Mutations in a nanobody directed at a DUF6471 domain

The target is a DUF6471 domain-containing protein from Noviherbaspirillum denitrificans. Its site combines largely hydrophobic helical surfaces with adjoining loops and charged residues.

Target sequence: MDWGGEARRILKTEMQALSWGYRDLSEHLGILGVEMDPPAINRRINRGNFSAAFLLMCLKAMRLRIDVVPEGSAPKRRAEREKPIDALESVIEIWGTKAR

Starting nanobody: QVQLVESGGGLVQAGDSLRLSCAASGLPLNSALLGWFRQAPGREREFVASILWGNGTTYGTDSVKGRFAISRDNAKNTMYLQMNSLKPEDTAVYYCAARDLLGGFPDGVYWGQGTQVTVSS

Structure prediction before any mutation:
């Protein structure tokens, strides 16, 4: 098993589902406070040996989380997104979530 | 301690331009979200524009898009709001705001004291 290839496939699959390029991921990582330019993200993802922390922060930027379940569990139904992830709305939420 | 100091407000006429400044200190800016808010008399404080300090990416509401531009100067730790084509409805107290996105500082939004902008018709 190419574990790095599997990790890379997870990120690319979810980016494709959002129609995101590396510029989109870079922007939403920035909204989480993580500064990484698109070329750096491209290199790290395609190398495939990135850390679990990097995987988790990229999934969080795409509004996803990992659930750990026993192998052989029934496939989890993929939730349909109600709307595209919007950077401006995310920024406004950061201003308002704890101040209100 | 975090300090945000606004300046550049004043009385202008409709159609004029004005540039606000916000000097920031005591906060690690590279992981900060900075922004401008405004509050007109009798209204709630409203979001105008933000900048992710680390990479310079900017965001603004549709109501000011194309007229207002937010920017920053890393060397001076200063954020700016360039306001063009001002209208009487832009009259408000303008507040600088900051939040540390990584959570290294106390949670919450830091506010400046505000600078008055008055646009006469």
């Amino acid at each position: 098993m190419d574990w790095g290839g599997e990790a890379r496939r997870i990120l690319k699959t979810e980016m494709q589902a959002l129609s995101w390029g590396y510029r989109d991921l870079s922007e939403h990582l920035g909204i989480l406070g993580v500064e990484m330019d698109p070329p750096a993200i491209n290199r790290r993802i395609n190398r495939g040996n990135f850390s679990a922390a990097f995987l988790l922060m990229c999934l969080k930027a795409m509004r996803l989380r990992i659930d750990v379940v026993p192998e052989g569990s029934a496939p989890k139904r993929r939730a349909e997104r109600e709307k595209p992830i919007d950077a401006l709305e995310s920024v406004i939420e950061i201003w308002g979530t704890k101040a209100r | 301690q975090v300090q945000l100091v606004e300046s550049g407000g004043g009385l202008v006429q409709a159609g004029d331009s004005l540039r606000l400044s916000c000097a920031a200190s005591g906060l690690p800016l590279n992981s900060a979200l900075l922004g401008w808010f405004r509050q007109a008399p009798g209204r709630e404080r409203e979001f105008v524009a933000s900048i992710l300090w680390g990479n310079g990416t900017t965001y603004g509401t549709d109501s000011v898009k194309g007229r207002f531009a937010i920017s920053r100067d890393n060397a001076k730790n200063t954020m700016y709001l360039q306001m063009n084509s001002l209208k009487p409805e832009d009259t408000a107290v303008y507040y600088c705001a900051a939040r540390d996105l990584l959570g290294g500082f106390p949670d919450g939004v830091y506010w400046g004291q505000g600078t008055q902008v008055t646009v006469s018709s």

Residues are numbered sequentially along each chain, without an antibody numbering scheme. Initially, the binder's framework and all three CDR loops gather around target Trp95, while CDR2 also reaches target Glu27, Gly30 and Ile31. All structures are predicted, and every effect comes from comparing computed interfaces, not from measurement. Each design mutates the running best and is judged against it.

1. Thr57→Arg replaces a CDR2 residue that grazes target Glu27, and Arg99→Lys a CDR3 residue hydrogen-bonded to the backbone of target Ile94. The design scores above the start and becomes the running best. Arg57 packs against target Glu27 and Lys99 against target Ile94, while binder Tyr59 and Leu101 pick up target Ile31 and Leu32, respectively. Broader packing may outweigh the lost bond.

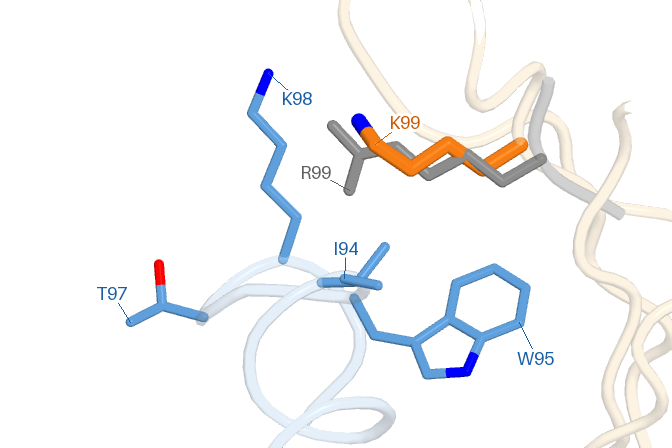
Arg99→Lys near target Ile94 and Trp95, with the old side chain gray, the new one orange and target residues blue. Each close-up shows one of several predicted models, with close polar atoms joined by dashes; a bond that most other predictions lack is treated as absent in the text.

2. Ser50→Thr (CDR2) and Val109→Ile (CDR3) enlarge residues that meet target Trp95, the serine by a hydrogen bond and the valine by packing. Predicted affinity falls sharply. No reliable pose emerges, perhaps because added bulk crowds the tryptophan.

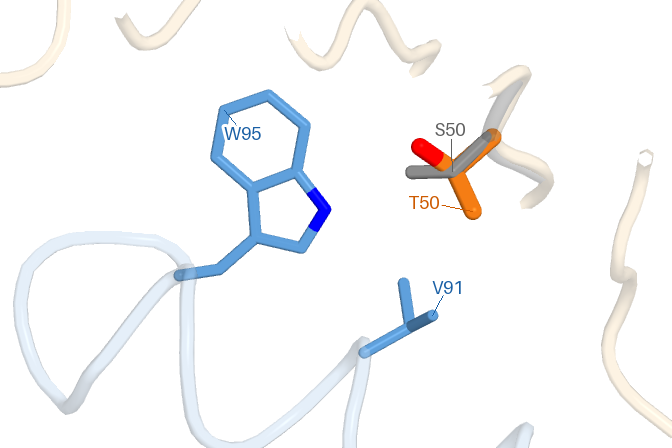
Ser50→Thr overlaid on the earlier pose, near target Val91 and Trp95.

3. Leu33→Pro alters a CDR1 residue resting on target Val91, Ile94 and Trp95, and Ser50→Leu removes the hydroxyl bonded to that tryptophan. The result is a large predicted loss. The binder cannot be placed confidently; proline may distort CDR1, and leucine cannot supply the serine's bond.

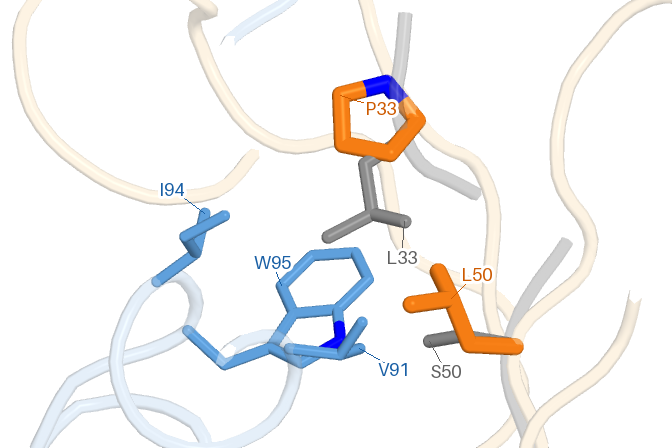
Leu33→Pro and Ser50→Leu on the earlier pose, with target Val91, Ile94 and Trp95.

4. Leu34→Ile changes a CDR1 residue at the margin of target Trp95, while Arg57→His shortens the side chain lying against target Glu27. This design scores below the running best. Ile34 stays marginal, His57 only skims the glutamate, and binder Asn55 loses its hydrogen bond to target Glu35. Histidine probably lacks the reach and charge this acidic edge favors.

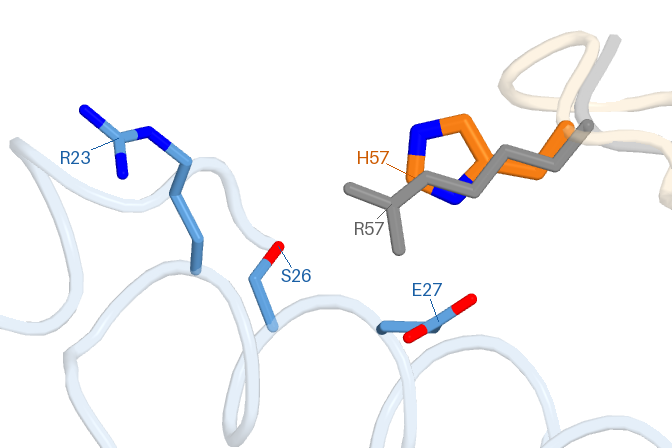
Arg57→His near target Arg23, Ser26 and Glu27.

5. In CDR3, Gly103→Arg affects a residue without steady target contact, and Val109→Pro one that leans on target Trp95. Predicted affinity is essentially unchanged, so neither is kept. Arg103 finds no partner, and proline, also compact and nonpolar, preserves the tryptophan contact.

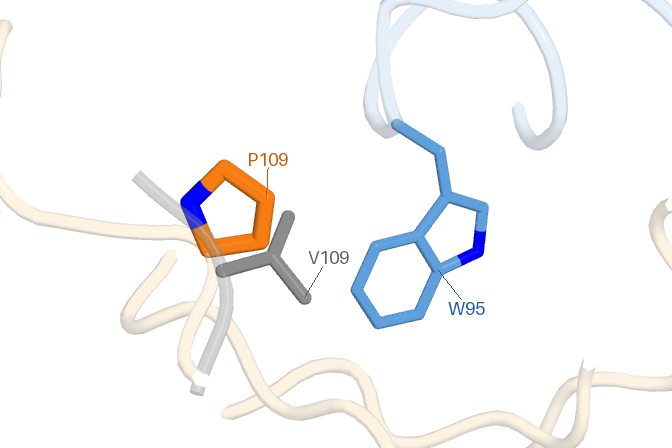
Val109→Pro beside target Trp95.

6. Leu34→Val trims a residue that brushes target Trp95, and Leu101→Ile reshapes a CDR3 contact with target Leu32, Gly33 and Ile94. The pair scores far below the running best. The binding geometry becomes uncertain. Both new side chains branch close to the backbone, which may disturb the loops despite their similar hydrophobicity.

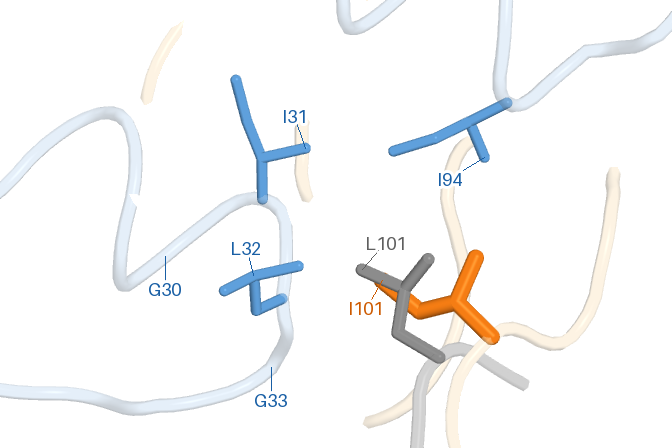
Leu101→Ile near target Leu32, Gly33 and Ile94.

7. Pro28→Thr, at a CDR1 position with no lasting target contact, joins Leu34→Met and Val109→Pro, whose original residues graze and pack against target Trp95, respectively. There is no clear predicted gain or loss, and the running best stands. Thr28 remains unengaged, while Met34 and Pro109 touch the tryptophan lightly, suggesting some tolerance at these positions.

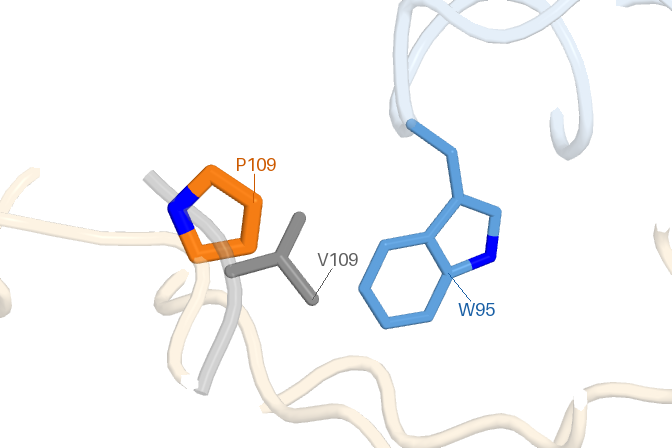
Val109→Pro with target Trp95.

8. Gly104→Asp puts a charge where CDR3 has no steady contact, and Val109→Pro again replaces a neighbor of target Trp95. The design scores about level with the running best and is set aside. Pro109 meets target Trp95 and Lys98, but Asp104 has no partner, which may explain why its charge adds little.

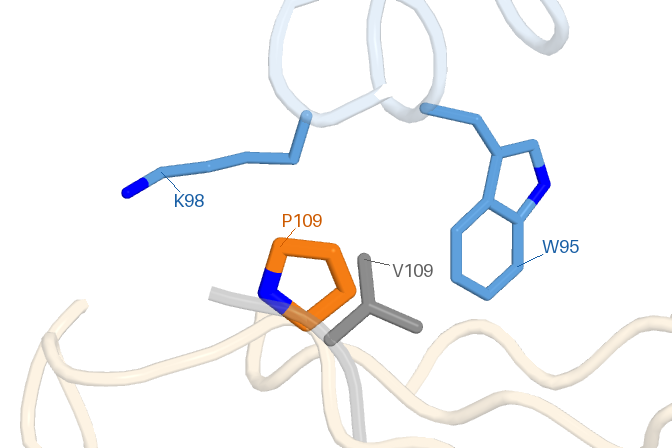
Val109→Pro near target Trp95 and Lys98.

9. In CDR2, Leu52→Val shortens a contact with target Gly30 and Ile31, and Gly54→Glu changes a residue skimming target Glu35; Gly103→Arg alters a CDR3 residue that lacks a partner. Predicted affinity rises, making this the running best. Val52 retains target Ile31, Glu54 lies against target Gly33, and the backbone of Arg103 bonds to target Lys60. Binder Asn55 gains a hydrogen bond to the backbone of target Gly30, while binder Arg57 and Tyr59 give up interactions with target Glu27. Since Arg103 brought no gain in design 5, a resettled CDR2 probably contributes.

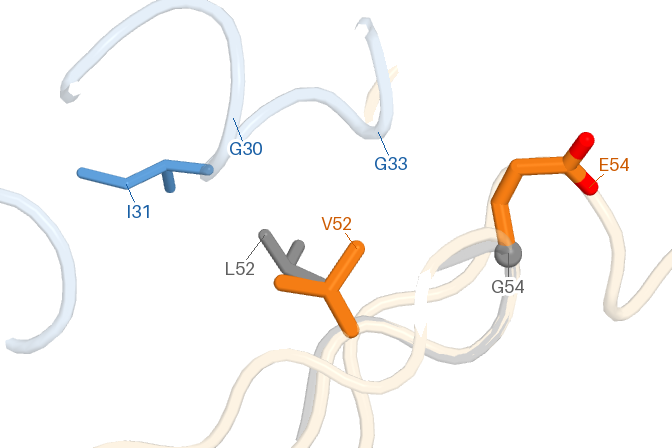
Leu52→Val and Gly54→Glu near target Gly30, Ile31 and Gly33, with the old binder overlaid on the new pose.

10. Gly35→Phe adds a ring where CDR1 just reaches target Trp95, and Tyr59→Asp removes a CDR2 ring from target Ile31, Ala87 and Val91. A large predicted loss follows. No convincing complex forms, plausibly because phenylalanine crowds the tryptophan or aspartate brings charge to a hydrophobic patch.

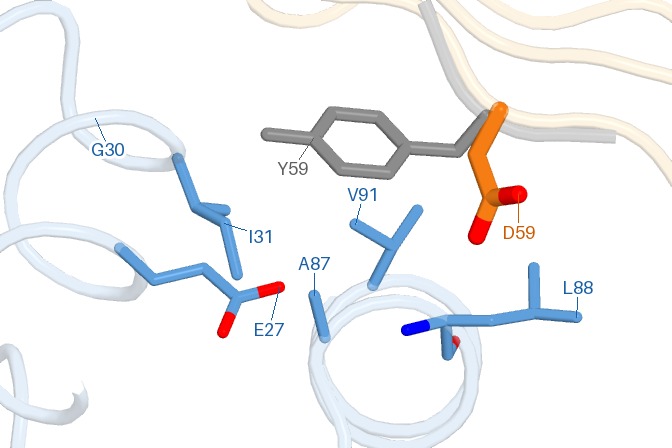
Tyr59→Asp on the earlier pose, near target Ile31, Ala87 and Val91.

11. Ser50→Tyr replaces the hydrogen-bond partner of target Trp95, and Glu54→Met the residue against target Gly33. Predicted affinity falls steeply. The pose is unresolved, as with both earlier enlargements of binder Ser50, hinting that space there is tight, although none was tested alone.

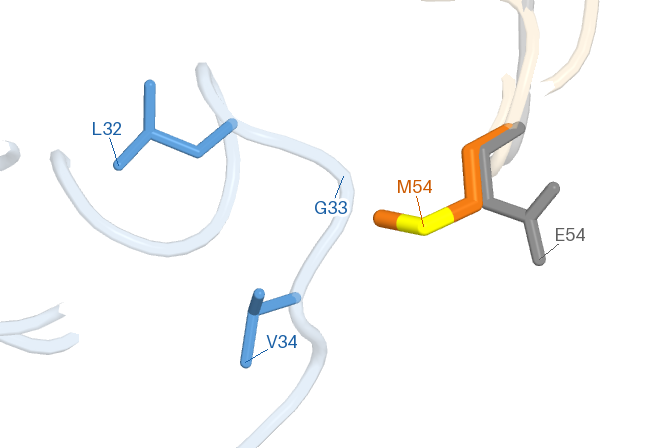
Glu54→Met on the earlier pose, beside target Leu32, Gly33 and Val34.

12. Tyr59→Phe removes the hydroxyl from the ring on target Ile31, Ala87 and Val91, while Phe105→Pro replaces a CDR3 ring against target Lys60, Arg63 and Ile94. The design scores below the running best. Phe59 keeps its patch and adds target Leu88, but Pro105 makes only glancing contacts. Binder Leu33 also loses target Ile94, and binder Arg103 its bond to target Lys60. Removing the CDR3 ring is the likelier cause.

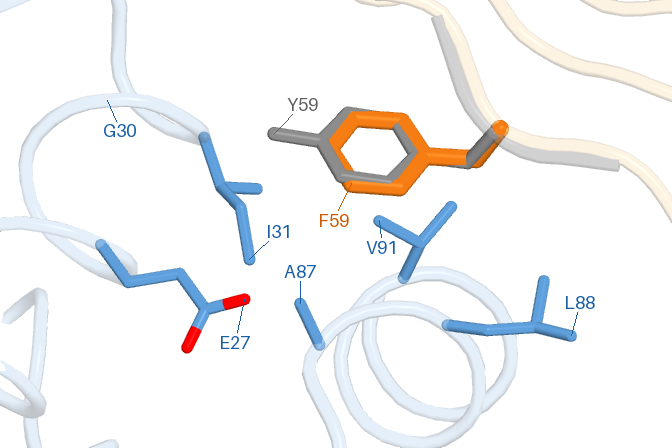
Tyr59→Phe among target Ile31, Ala87, Leu88 and Val91.

13. Arg57→Phe changes a residue that now packs on target Gly30 and forms a salt bridge with target Glu35; Leu101→Arg changes the contact with target Leu32. The predicted loss is large. No dependable pose remains, possibly because an ion pair is removed while charge enters a nonpolar contact.

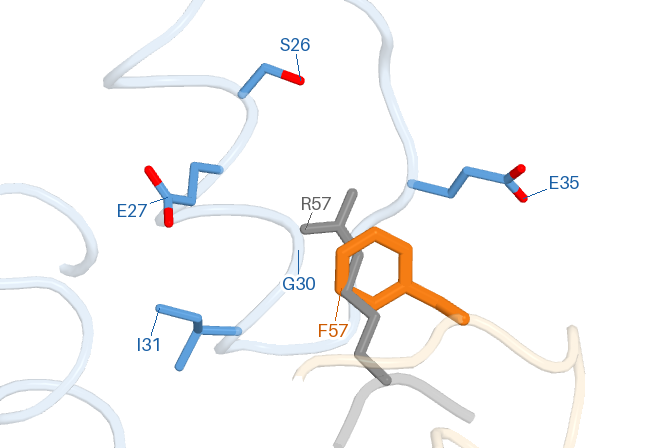
Arg57→Phe near target Glu27, Gly30 and Glu35.

14. Leu33→Asp, Tyr59→Ser and Leu101→Tyr replace, respectively, the contacts with target Ile94 and Trp95, with target Ile31, Ala87 and Val91, and with target Leu32. Predicted affinity falls. The binder adopts a different pose: Asp33 forms a salt bridge with target Lys12 while still touching target Trp95, Ser59 grazes target Arg8, and Tyr101 meets target Lys12 and Tyr22. These contacts apparently cannot replace the original hydrophobic fit.

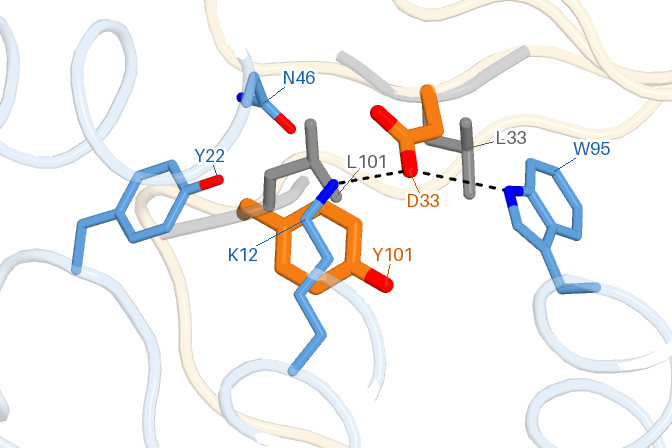
Leu101→Tyr and Leu33→Asp near target Lys12, Tyr22 and Trp95, with the old binder overlaid on the new pose.

15. In CDR3, Leu101→His alters the contact with target Leu32, Phe105→Trp the ring on target Lys60, Arg63 and Ile94, and Val109→Ile a contact with target Trp95. Together they give a predicted loss. His101 and Trp105 disengage, and binder Arg103 loses its bond to target Lys60, suggesting that the new rings fit poorly. Ile109 keeps its contact, pointing to Ser50→Thr as the likelier problem in design 2.

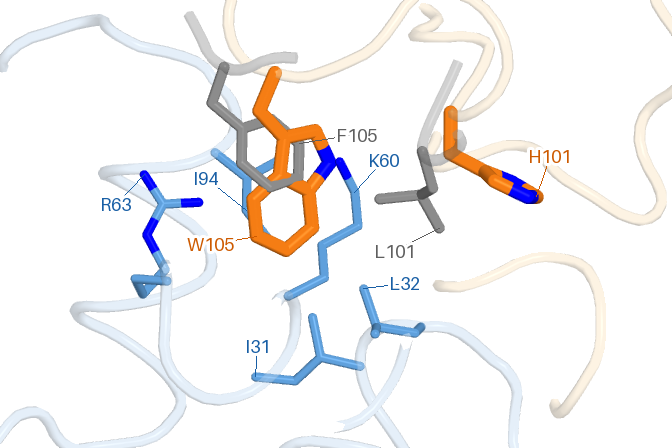
Leu101→His and Phe105→Trp near target Leu32, Lys60, Arg63 and Ile94.

16. Leu33→Val shortens the residue on target Ile94 and Trp95, and Leu101→Gln makes the one on target Leu32 polar. This combination scores far below the running best. Its placement is uncertain, perhaps because hydrophobic packing weakens in both loops.

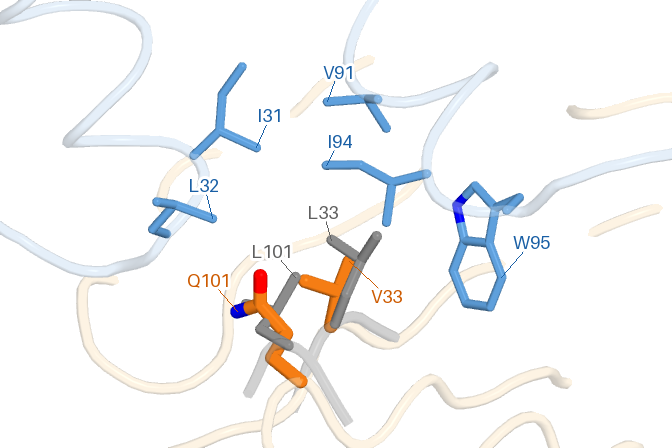
Leu101→Gln and Leu33→Val on the earlier pose, near target Leu32, Ile94 and Trp95.

17. Lys99→Leu replaces a long side chain lying along target Ile94 and Trp95, and Pro106→Gln a CDR3 residue brushing target Gly96. Predicted affinity falls markedly. No credible pose is found, so contacts offer no explanation, though branched leucine may fit less well than slender lysine.

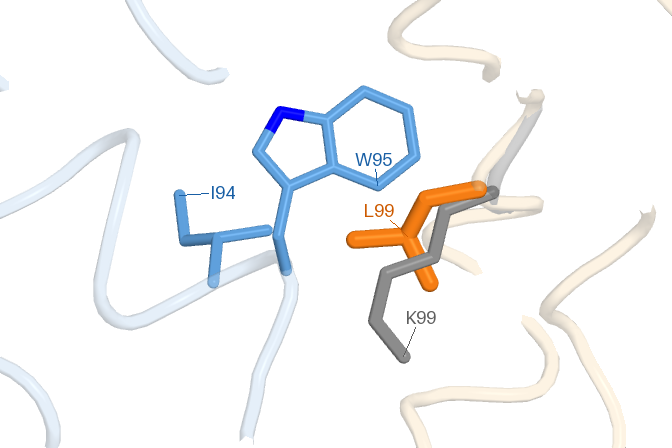
Lys99→Leu on the earlier pose, beside target Ile94 and Trp95.

18. Gly104→Asp and Pro106→Gly change CDR3 residues that lightly touch target Lys60 and Gly96, respectively. The pair brings a predicted gain and becomes the running best. Asp104 forms a salt bridge with target Arg65, while Gly106 has no steady contact. The aspartate was unpaired in design 8, so the flexible glycine or the mutations from design 9 may help position it.

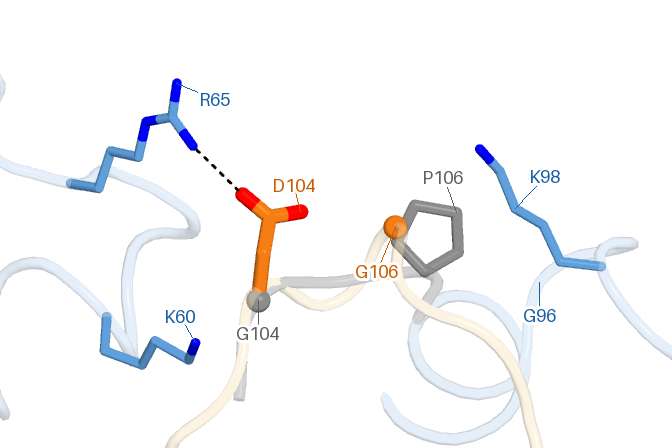
Gly104→Asp and Pro106→Gly near target Lys60, Arg65 and Gly96.

19. Leu33→Val shortens the contact with target Ile94 and Trp95, and Leu34→Phe enlarges a marginal neighbor of that tryptophan. Leu101→Phe replaces a residue that packs on target Leu32 and bonds through its backbone to target Lys60. The design scores far below the running best. It has no trustworthy pose, possibly because valine leaves a gap or the rings displace the loops.

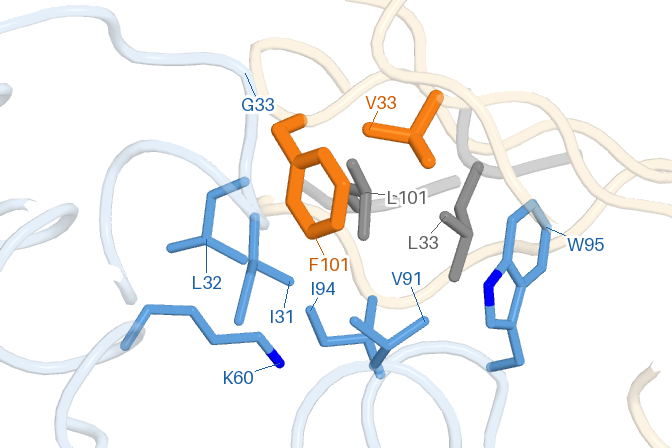
Leu101→Phe and Leu33→Val near target Leu32, Lys60, Ile94 and Trp95.

Design 18 is the best overall, with a confidently modelled interface and a large predicted gain over the start. It carries Leu52→Val, Gly54→Glu, Thr57→Arg, Arg99→Lys, Gly103→Arg, Gly104→Asp and Pro106→Gly.

Final nanobody: QVQLVESGGGLVQAGDSLRLSCAASGLPLNSALLGWFRQAPGREREFVASIVWENGRTYGTDSVKGRFAISRDNAKNTMYLQMNSLKPEDTAVYYCAAKDLLRDFGDGVYWGQGTQVTVSS

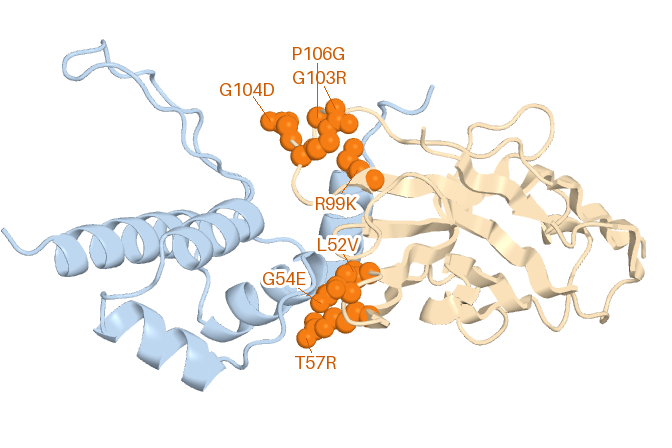
The final complex, with the target pale blue, the binder pale orange and mutated side chains as orange spheres.

The predictions favor a close enclosure of target Trp95, formed by binder Leu33, Phe37, Phe47, Ala97, Lys99 and Val109, with small Ser50 supplying a hydrogen bond. They also favor an aromatic ring at binder position 59 over target Ile31, Ala87, Leu88 and Val91, leucine at 101 against target Leu32, and phenylalanine at 105 against target Lys60, Arg63 and Ile94. Around this core, the best design pairs binder Asn55 and Arg57 with target Glu35, binder Asp104 with target Arg65, and the CDR3 backbone with target Lys60. Because mutations came in groups, individual preferences remain inferences. The predictions argue against enlarging binder Ser50, replacing binder Leu33, Leu101 or Phe105, removing the charge of binder Arg57, or putting small polar residues at binder position 59.